# Fitting an antibody to a polar, loop-rich surface

Charged side chains and exposed backbone are comfortable in water, so a binder that covers them must replace the hydrogen bonds it displaces. That is the problem posed by this site on a DUF1540 domain-containing protein from Lachnospiraceae, where loops and short strands mix acidic residues and lysines with small nonpolar patches.

Target: MPLLNCTVKNCLYNKDEYCAKGDILVDGRTAKKSEGTSCKSFVERRESASNSCGCGSATPHIQVECKACECTFNKEERCDAEEITIAGRNACKCSDTECGSFSVK

Starting antibody Fv: VH: QVQLVQSGAEVKKPGASVKLSCKASGYTLDSYPMHWVRQAPGQSLEWLGWIIEASGYTQYSQKFQDRVTITRDTSARTSYMELSSLRSGDTAVYFCARREARKPHRAFSYWGKGTLVTVSS VL: DIQMTQSPDSLAVSLGERATINCKSSQSLYTSLVQQNLLAWYQQKPGQPPKVLIYWASTRASGVPDRFSASGSGTDFTLTISSLQAADVAVYYCHQGKVSPPTFGQGTKVEIK

Modelled complex:
Amino acid sequence: MPLLNCTVKNCLYNKDEYCAKGDILVDGRTAKKSEGTSCKSFVERRESASNSCGCGSATPHIQVECKACECTFNKEERCDAEEITIAGRNACKCSDTECGSFSVK
Amino acid sequence: QVQLVQSGAEVKKPGASVKLSCKASGYTLDSYPMHWVRQAPGQSLEWLGWIIEASGYTQYSQKFQDRVTITRDTSARTSYMELSSLRSGDTAVYFCARREARKPHRAFSYWGKGTLVTVSS
Amino acid sequence: DIQMTQSPDSLAVSLGERATINCKSSQSLYTSLVQQNLLAWYQQKPGQPPKVLIYWASTRASGVPDRFSASGSGTDFTLTISSLQAADVAVYYCHQGKVSPPTFGQGTKVEIK
């Protein structure tokens, strides 16, 4: 399970630039660049809502399911990288995010 | 053993640009950010940004984002930092640095020796 | 941005005596994801890059002598050199890695009295 850093500070699961969800889905079946990928687990944090997800993780090592088959770290739809970064700023939807560690074959 | 080998000192005039290199050797992974940090004479350390070698994805300091460009050459295992519109306040030692892999302490465990850039008229 | 403030700016200590350096952050550096403070201490000698001494506020990096210790949590942190040696003459920096941009204290110069 990769060590996951996340720059998407407005995601509900973002905690100190880690992901507290415990698992994520990266999409991008046809992506040949990092911009074509996205974190499908992104949920926009709303100011009136507390972090009410009961699925918080105690570790920044995250199970990553990855649909980006052109990425060198994708092994059978799982990420086998030692460390990855999910990137995006001011995201309001999943497509505003990307896997910044994407490495094309 | 991780080593970060940086290019030699540069002397530039105000208004010019400088492009510095940092080659990673030994065991390193291309999914890890390479950070760039500078230190003006007698001053503290100042973060400029990072690049992930694998994707070319970058994040820049807001202070420098209009003047700094970080790139890489994956075949050479080399990161480049270019700073444009140089001024005398850009005189500094420029370091590349990396965090320790898979350890979530976020300290910079590996540093290049630094490259002195002197900006003078 | 998280501001990091060190005290004192400089410190003169006799050989074999205790040196104490303080660091304050403008925000808590604790994270529950690793149950640690994302605070590091670096030593820097003239003409050299910084060398990490401490990470997670109190954990010595590999190869760092036992005379270096550190404590603190939240916003207040301390680096202690229990018996200062000539080799410890350097500038010391605290650094936060919790929130981008990572930021450093202004440094504390340690000298022999």

Every structure and binding effect here comes from computation, not experiment. Numbering is sequential along each chain. Antibody residues carry VH or VL, and unprefixed residues belong to the target. Each mutant is compared with the parent sequence, the best design so far.

## 1. VH I52M and VL S32V

VH I52 in CDR-H2 rests against T85 and G100, while VL S32 in CDR-L1 hydrogen-bonds to K15. What consequence do these changes have for binding?

Essentially none is predicted, and the parent sequence stays. Methionine keeps T85 but leaves G100, and valine cannot hydrogen-bond to K15. A new salt bridge from VH R102 to E82 may offset the losses.

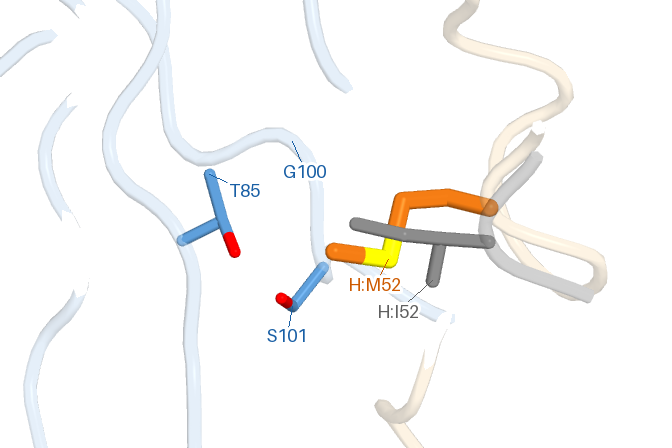
VH I52M beside T85, G100 and S101, with the old side chain gray, the new one orange and the target's residues blue. Each close-up shows one of several predicted models, with close polar atoms joined by dashes; the text follows the consensus of the predictions, so the two can differ.

## 2. VH S55N and VL L33V

VH S55 hydrogen-bonds to the G100 backbone, and VL L33 lies against K15, Y18, A20, T59 and P60. Before we order this mutant, do the changes hurt binding?

Yes, predicted binding suffers badly. No reliable complex emerges, so contacts cannot tell us whether the larger polar residue or the shorter hydrophobic one is responsible.

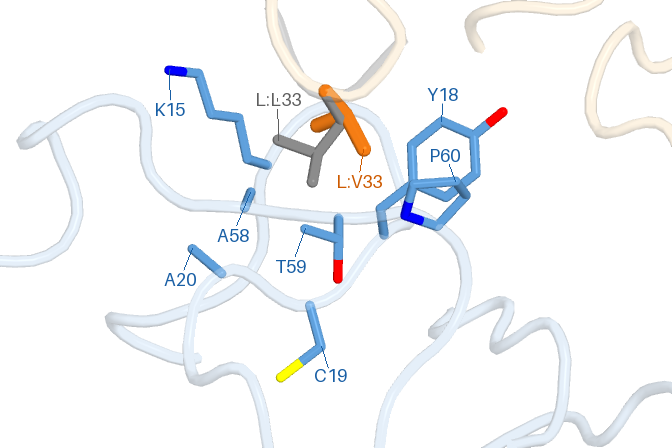
VL L33V with K15, Y18, A20, T59 and P60.

## 3. VH Y57F and VL L38F

VH Y57 covers A87, E98 and G100, while VL L38 just grazes Y18. Do the phenylalanines cost us anything?

Yes, some predicted binding is lost. VH F57 keeps the same neighbors and VL F38 gains contact with Y18, but VH A54 leaves S103 and the bonds around E82 rearrange. Possibly the tyrosine hydroxyl suits the polar surroundings of E98.

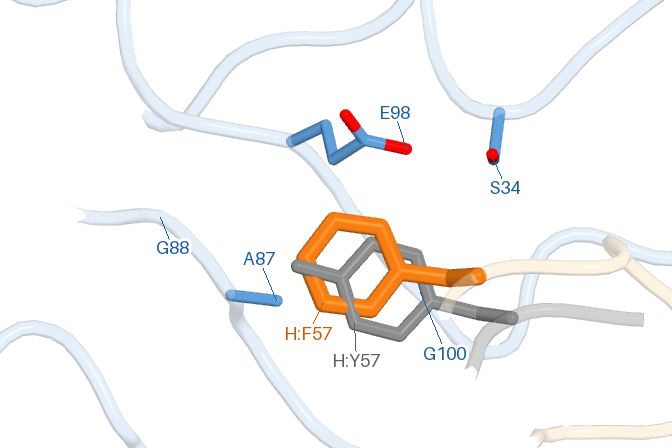
VH Y57F with A87, E98 and G100.

## 4. VH R106H and VL L33I

VH R106 in CDR-H3 hydrogen-bonds to N5, Y18 and the backbone of D16 and E17. VL L33 occupies the patch around Y18 and P60. What happens to binding?

It is predicted to become much weaker, with no dependable placement on the target. Histidine lacks arginine's reach and array of donors, a plausible cause, though the branching of isoleucine could also matter.

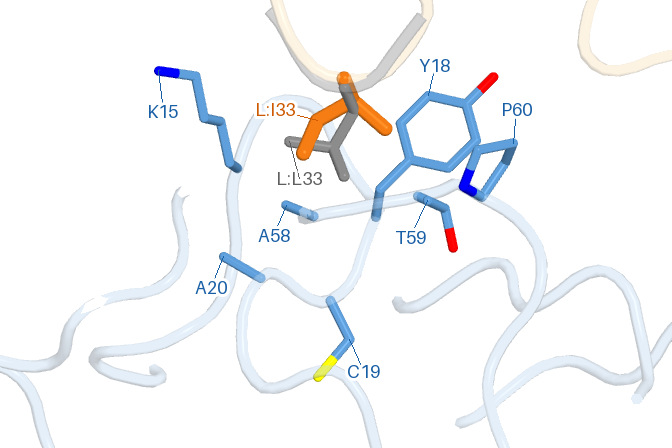
VL L33I with K15, Y18, A20, T59 and P60.

## 5. VH R102S and VL L33V

VH R102 touches H61 and E82 and bonds to the E82 backbone, while VL L33 sits against Y18 and its neighbors. Would ordering this pair set binding back?

No, it is computed to be essentially neutral, and the parent sequence stays. Serine only brushes H61, so this arginine looks dispensable. Valine keeps most of leucine's contacts, trading A20 for A58, which shifts suspicion in mutant 2 toward VH S55N.

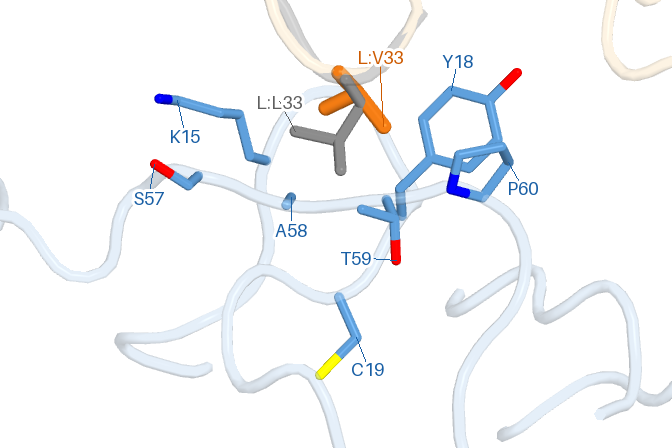
VL L33V with K15, Y18, A58, T59 and P60.

## 6. VL L38Y and VL K98R

VL L38 lies at the fringe of Y18, and VL K98 in CDR-L3 forms a salt bridge with D16. Is there a price for enlarging both?

Yes, modelled binding drops. Tyrosine hydrogen-bonds to Y18 and arginine keeps the salt bridge, but VH P104 no longer rests on Y18. As in mutant 3, an aromatic ring at VL 38 adds contact without improving the design.

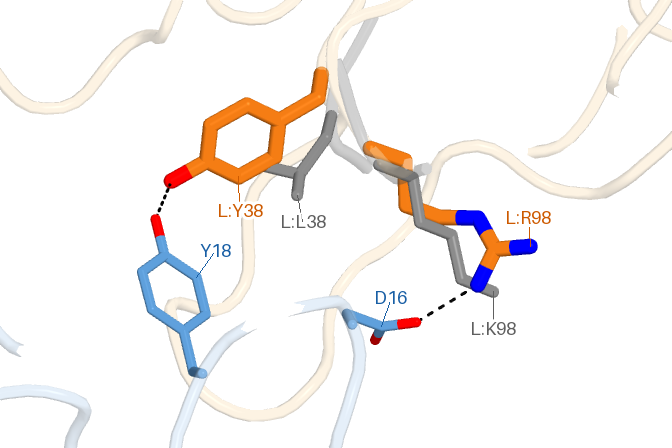
VL K98R and VL L38Y with D16 and Y18.

## 7. VH S55E and VL L38M

VH S55 bonds to the G100 backbone, and VL L38 makes only glancing contact with Y18. How does binding respond?

It weakens sharply in the prediction, and no trustworthy complex forms. Glutamate is longer than serine and cannot donate a hydrogen bond, so it may fit poorly against this backbone. The methionine's share is unknown.

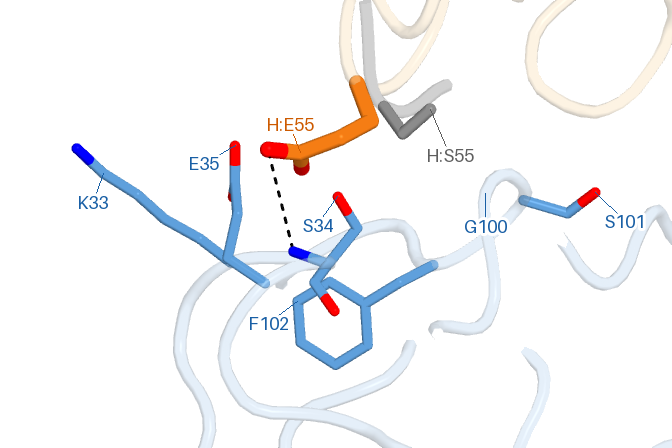
VH S55E with G100, S101 and F102.

## 8. VH Y32S and VH A54S

VH Y32 in CDR-H1 leans on E83, and VH A54 touches S103. Before the serines go on the order sheet, do they hurt?

No, they are predicted to help, and this mutant becomes the parent sequence. VH S32 hydrogen-bonds to E83, while VH S54 sits loosely along S101 to S103, and VH Y27 loses its bond to E82. Small hydroxyl groups may suit this polar edge, though neither change is isolated.

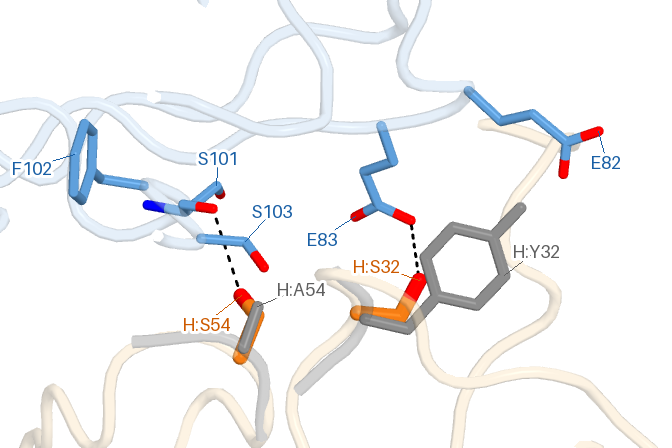
VH A54S and VH Y32S with E82, E83, S101, F102 and S103.

## 9. VH Y57F and VL V34D

VH Y57 lies over A87, E98 and G100, and VL V34 touches Y18 and P60. Do these changes cost any binding?

Yes, the prediction is weaker. Phenylalanine again keeps tyrosine's contacts, while aspartate retains P60 but loses Y18. A charge beside these rings is probably unfavorable, although VH Y57F has now appeared in two weakened mutants.

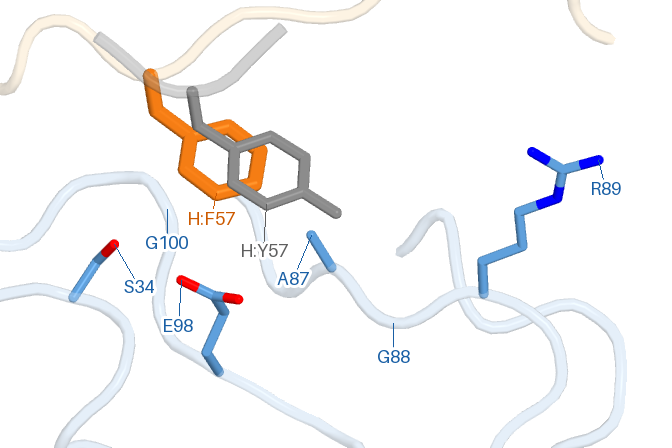
VH Y57F with A87, G88, E98 and G100.

## 10. VH S55Y and VL V34L

VH S55 supplies the hydrogen bond to G100, and VL V34 meets Y18 and P60. What do larger side chains do here?

Predicted binding becomes far weaker. Leucine preserves valine's contacts, but tyrosine presses against G100 without the bond. VH Y57 loses E98 and G100, and VH S32 loses its bond to E83. Crowding at VH 55 would fit mutants 2 and 7 too.

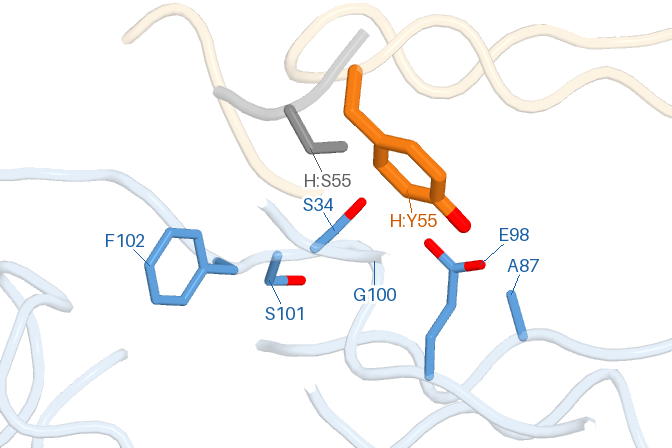
VH S55Y with A87, E98, G100 and S101.

## 11. VH S32Y and VH W50S

VH S32 bonds to E83, and VH W50 rests on T85 in a target strand. Would this order harm binding?

Yes, computed binding suffers. The restored tyrosine touches E83 without bonding to it, and serine at VH 50 makes no lasting contact. Losing either the hydrogen bond or the cover over T85 could explain the decline.

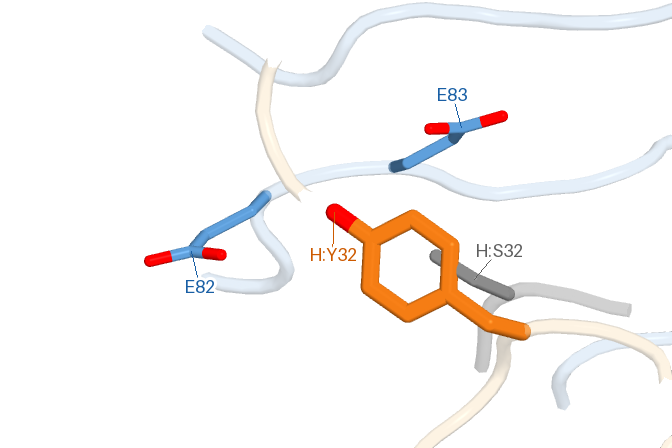
VH S32Y with E82 and E83.

## 12. VL T31A and VL L38I

VL T31 touches and hydrogen-bonds to D16, while VL L38 skims Y18. Do we give up any binding?

No, predicted binding holds, and the parent sequence stays. Alanine touches D16 without the bond, and isoleucine remains peripheral. The hydroxyl may be expendable because VL K98 still pairs with D16.

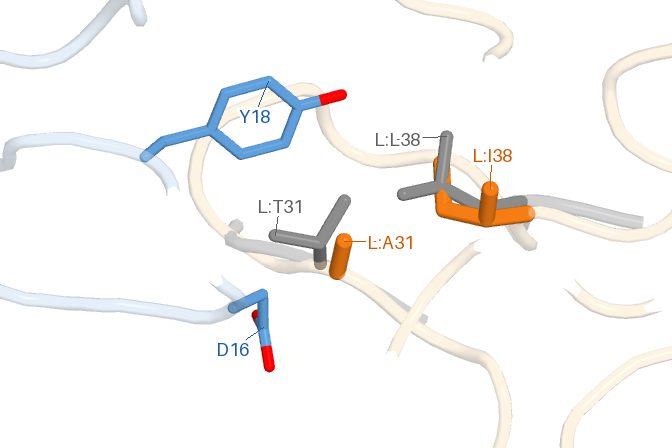
VL T31A and VL L38I with D16 and Y18.

## 13. VH R102G and VL T31S

In the parent sequence, VH R102 lies against E82 and VL T31 bonds to D16. What follows for binding?

It is predicted to strengthen, making this the new parent sequence. The glycine backbone hydrogen-bonds to E83, and serine keeps the D16 bond. Serine at VH 102 gave no gain in mutant 5, so glycine's flexibility may let the loop approach, though the partner changes differ.

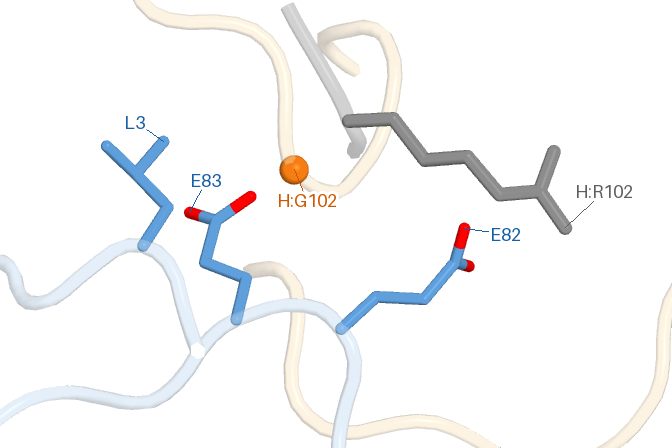
VH R102G with L3, E82 and E83.

## 14. VH I52G and VH R106S

VH I52 contacts T85 and G100, and VH R106 bonds to N5 and the loop from D16 to Y18. Before ordering, should we expect harm?

Yes, predicted binding falls steeply, leaving no credible complex. Both changes strip away contacting side chains. Together with mutant 4, this suggests that VH R106 is an anchor, without isolating it.

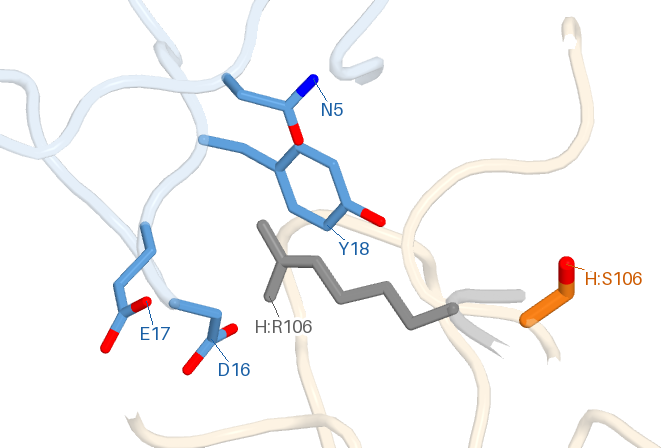
VH R106S, laid onto the earlier design's pose, with N5, D16, E17 and Y18.

## 15. VH Y57R and VL L33V

VH Y57 spans A87, E98 and G100, while VL L33 lies in the patch around Y18 and P60. Do these changes cost us anything?

No, the mutant gains predicted binding and becomes the parent sequence. Arginine keeps tyrosine's contacts and adds a salt bridge to E98. Valine gives up A20, while VH P104 gains a backbone bond to Y18. The salt bridge is a likely contributor, since VL L33V brought no gain in its earlier pairings.

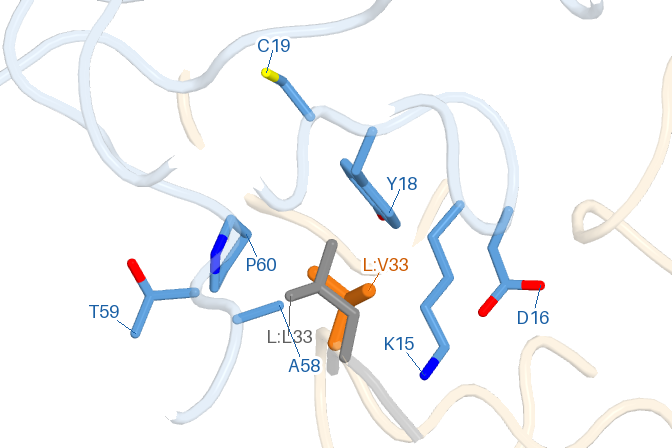
VL L33V with K15, Y18, A58, T59 and P60.

## What this target wants

Mutant 15 is the best design overall, with a confidently modelled interface and far better predicted binding than the start. It carries VH Y32S, A54S, Y57R and R102G, plus VL T31S and L33V.

Final design: VH: QVQLVQSGAEVKKPGASVKLSCKASGYTLDSSPMHWVRQAPGQSLEWLGWIIESSGRTQYSQKFQDRVTITRDTSARTSYMELSSLRSGDTAVYFCARREAGKPHRAFSYWGKGTLVTVSS VL: DIQMTQSPDSLAVSLGERATINCKSSQSLYSSVVQQNLLAWYQQKPGQPPKVLIYWASTRASGVPDRFSASGSGTDFTLTISSLQAADVAVYYCHQGKVSPPTFGQGTKVEIK

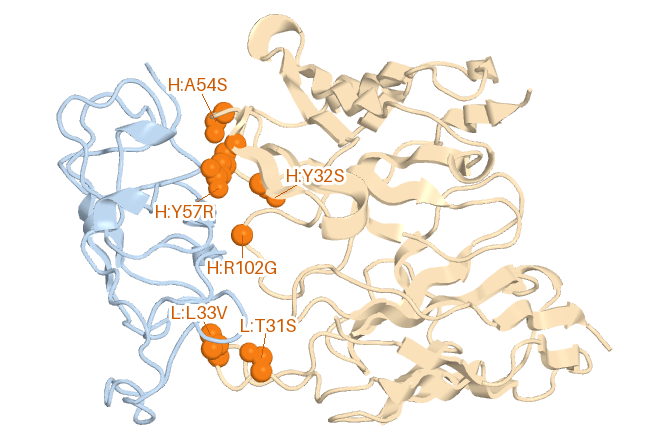
The whole final complex, with the target pale blue, the antibody pale orange and the changed side chains as orange spheres.

Around D16 to Y18, the predictions favor long, positively charged donors: VH R106 for N5 and the loop backbone, and VL K98 for D16. VL S31, S32 and S100 add hydrogen bonds to D16, K15 and E17, respectively. The Y18 and P60 patch suits compact nonpolar residues, namely VH P104, VL V33 and VL V34.

Across the site, they favor hydrophobic cover for T85 from VH W50 and I52, serine at VH 55 for the G100 backbone, and arginine at VH 57 for E98. Small residues suit VH 32, 54 and 102. In the final model, VH S54 bonds to the S101 backbone, and E83 is held by VH S31 and G102, with the earlier VH S32 bond no longer evident.

Although every change was tested with a partner, the predictions argue against enlarging VH S55, shortening VH R106, or shrinking VH W50 or I52. They also discourage phenylalanine at VH 57, aspartate at VL 34 and aromatic rings at VL 38.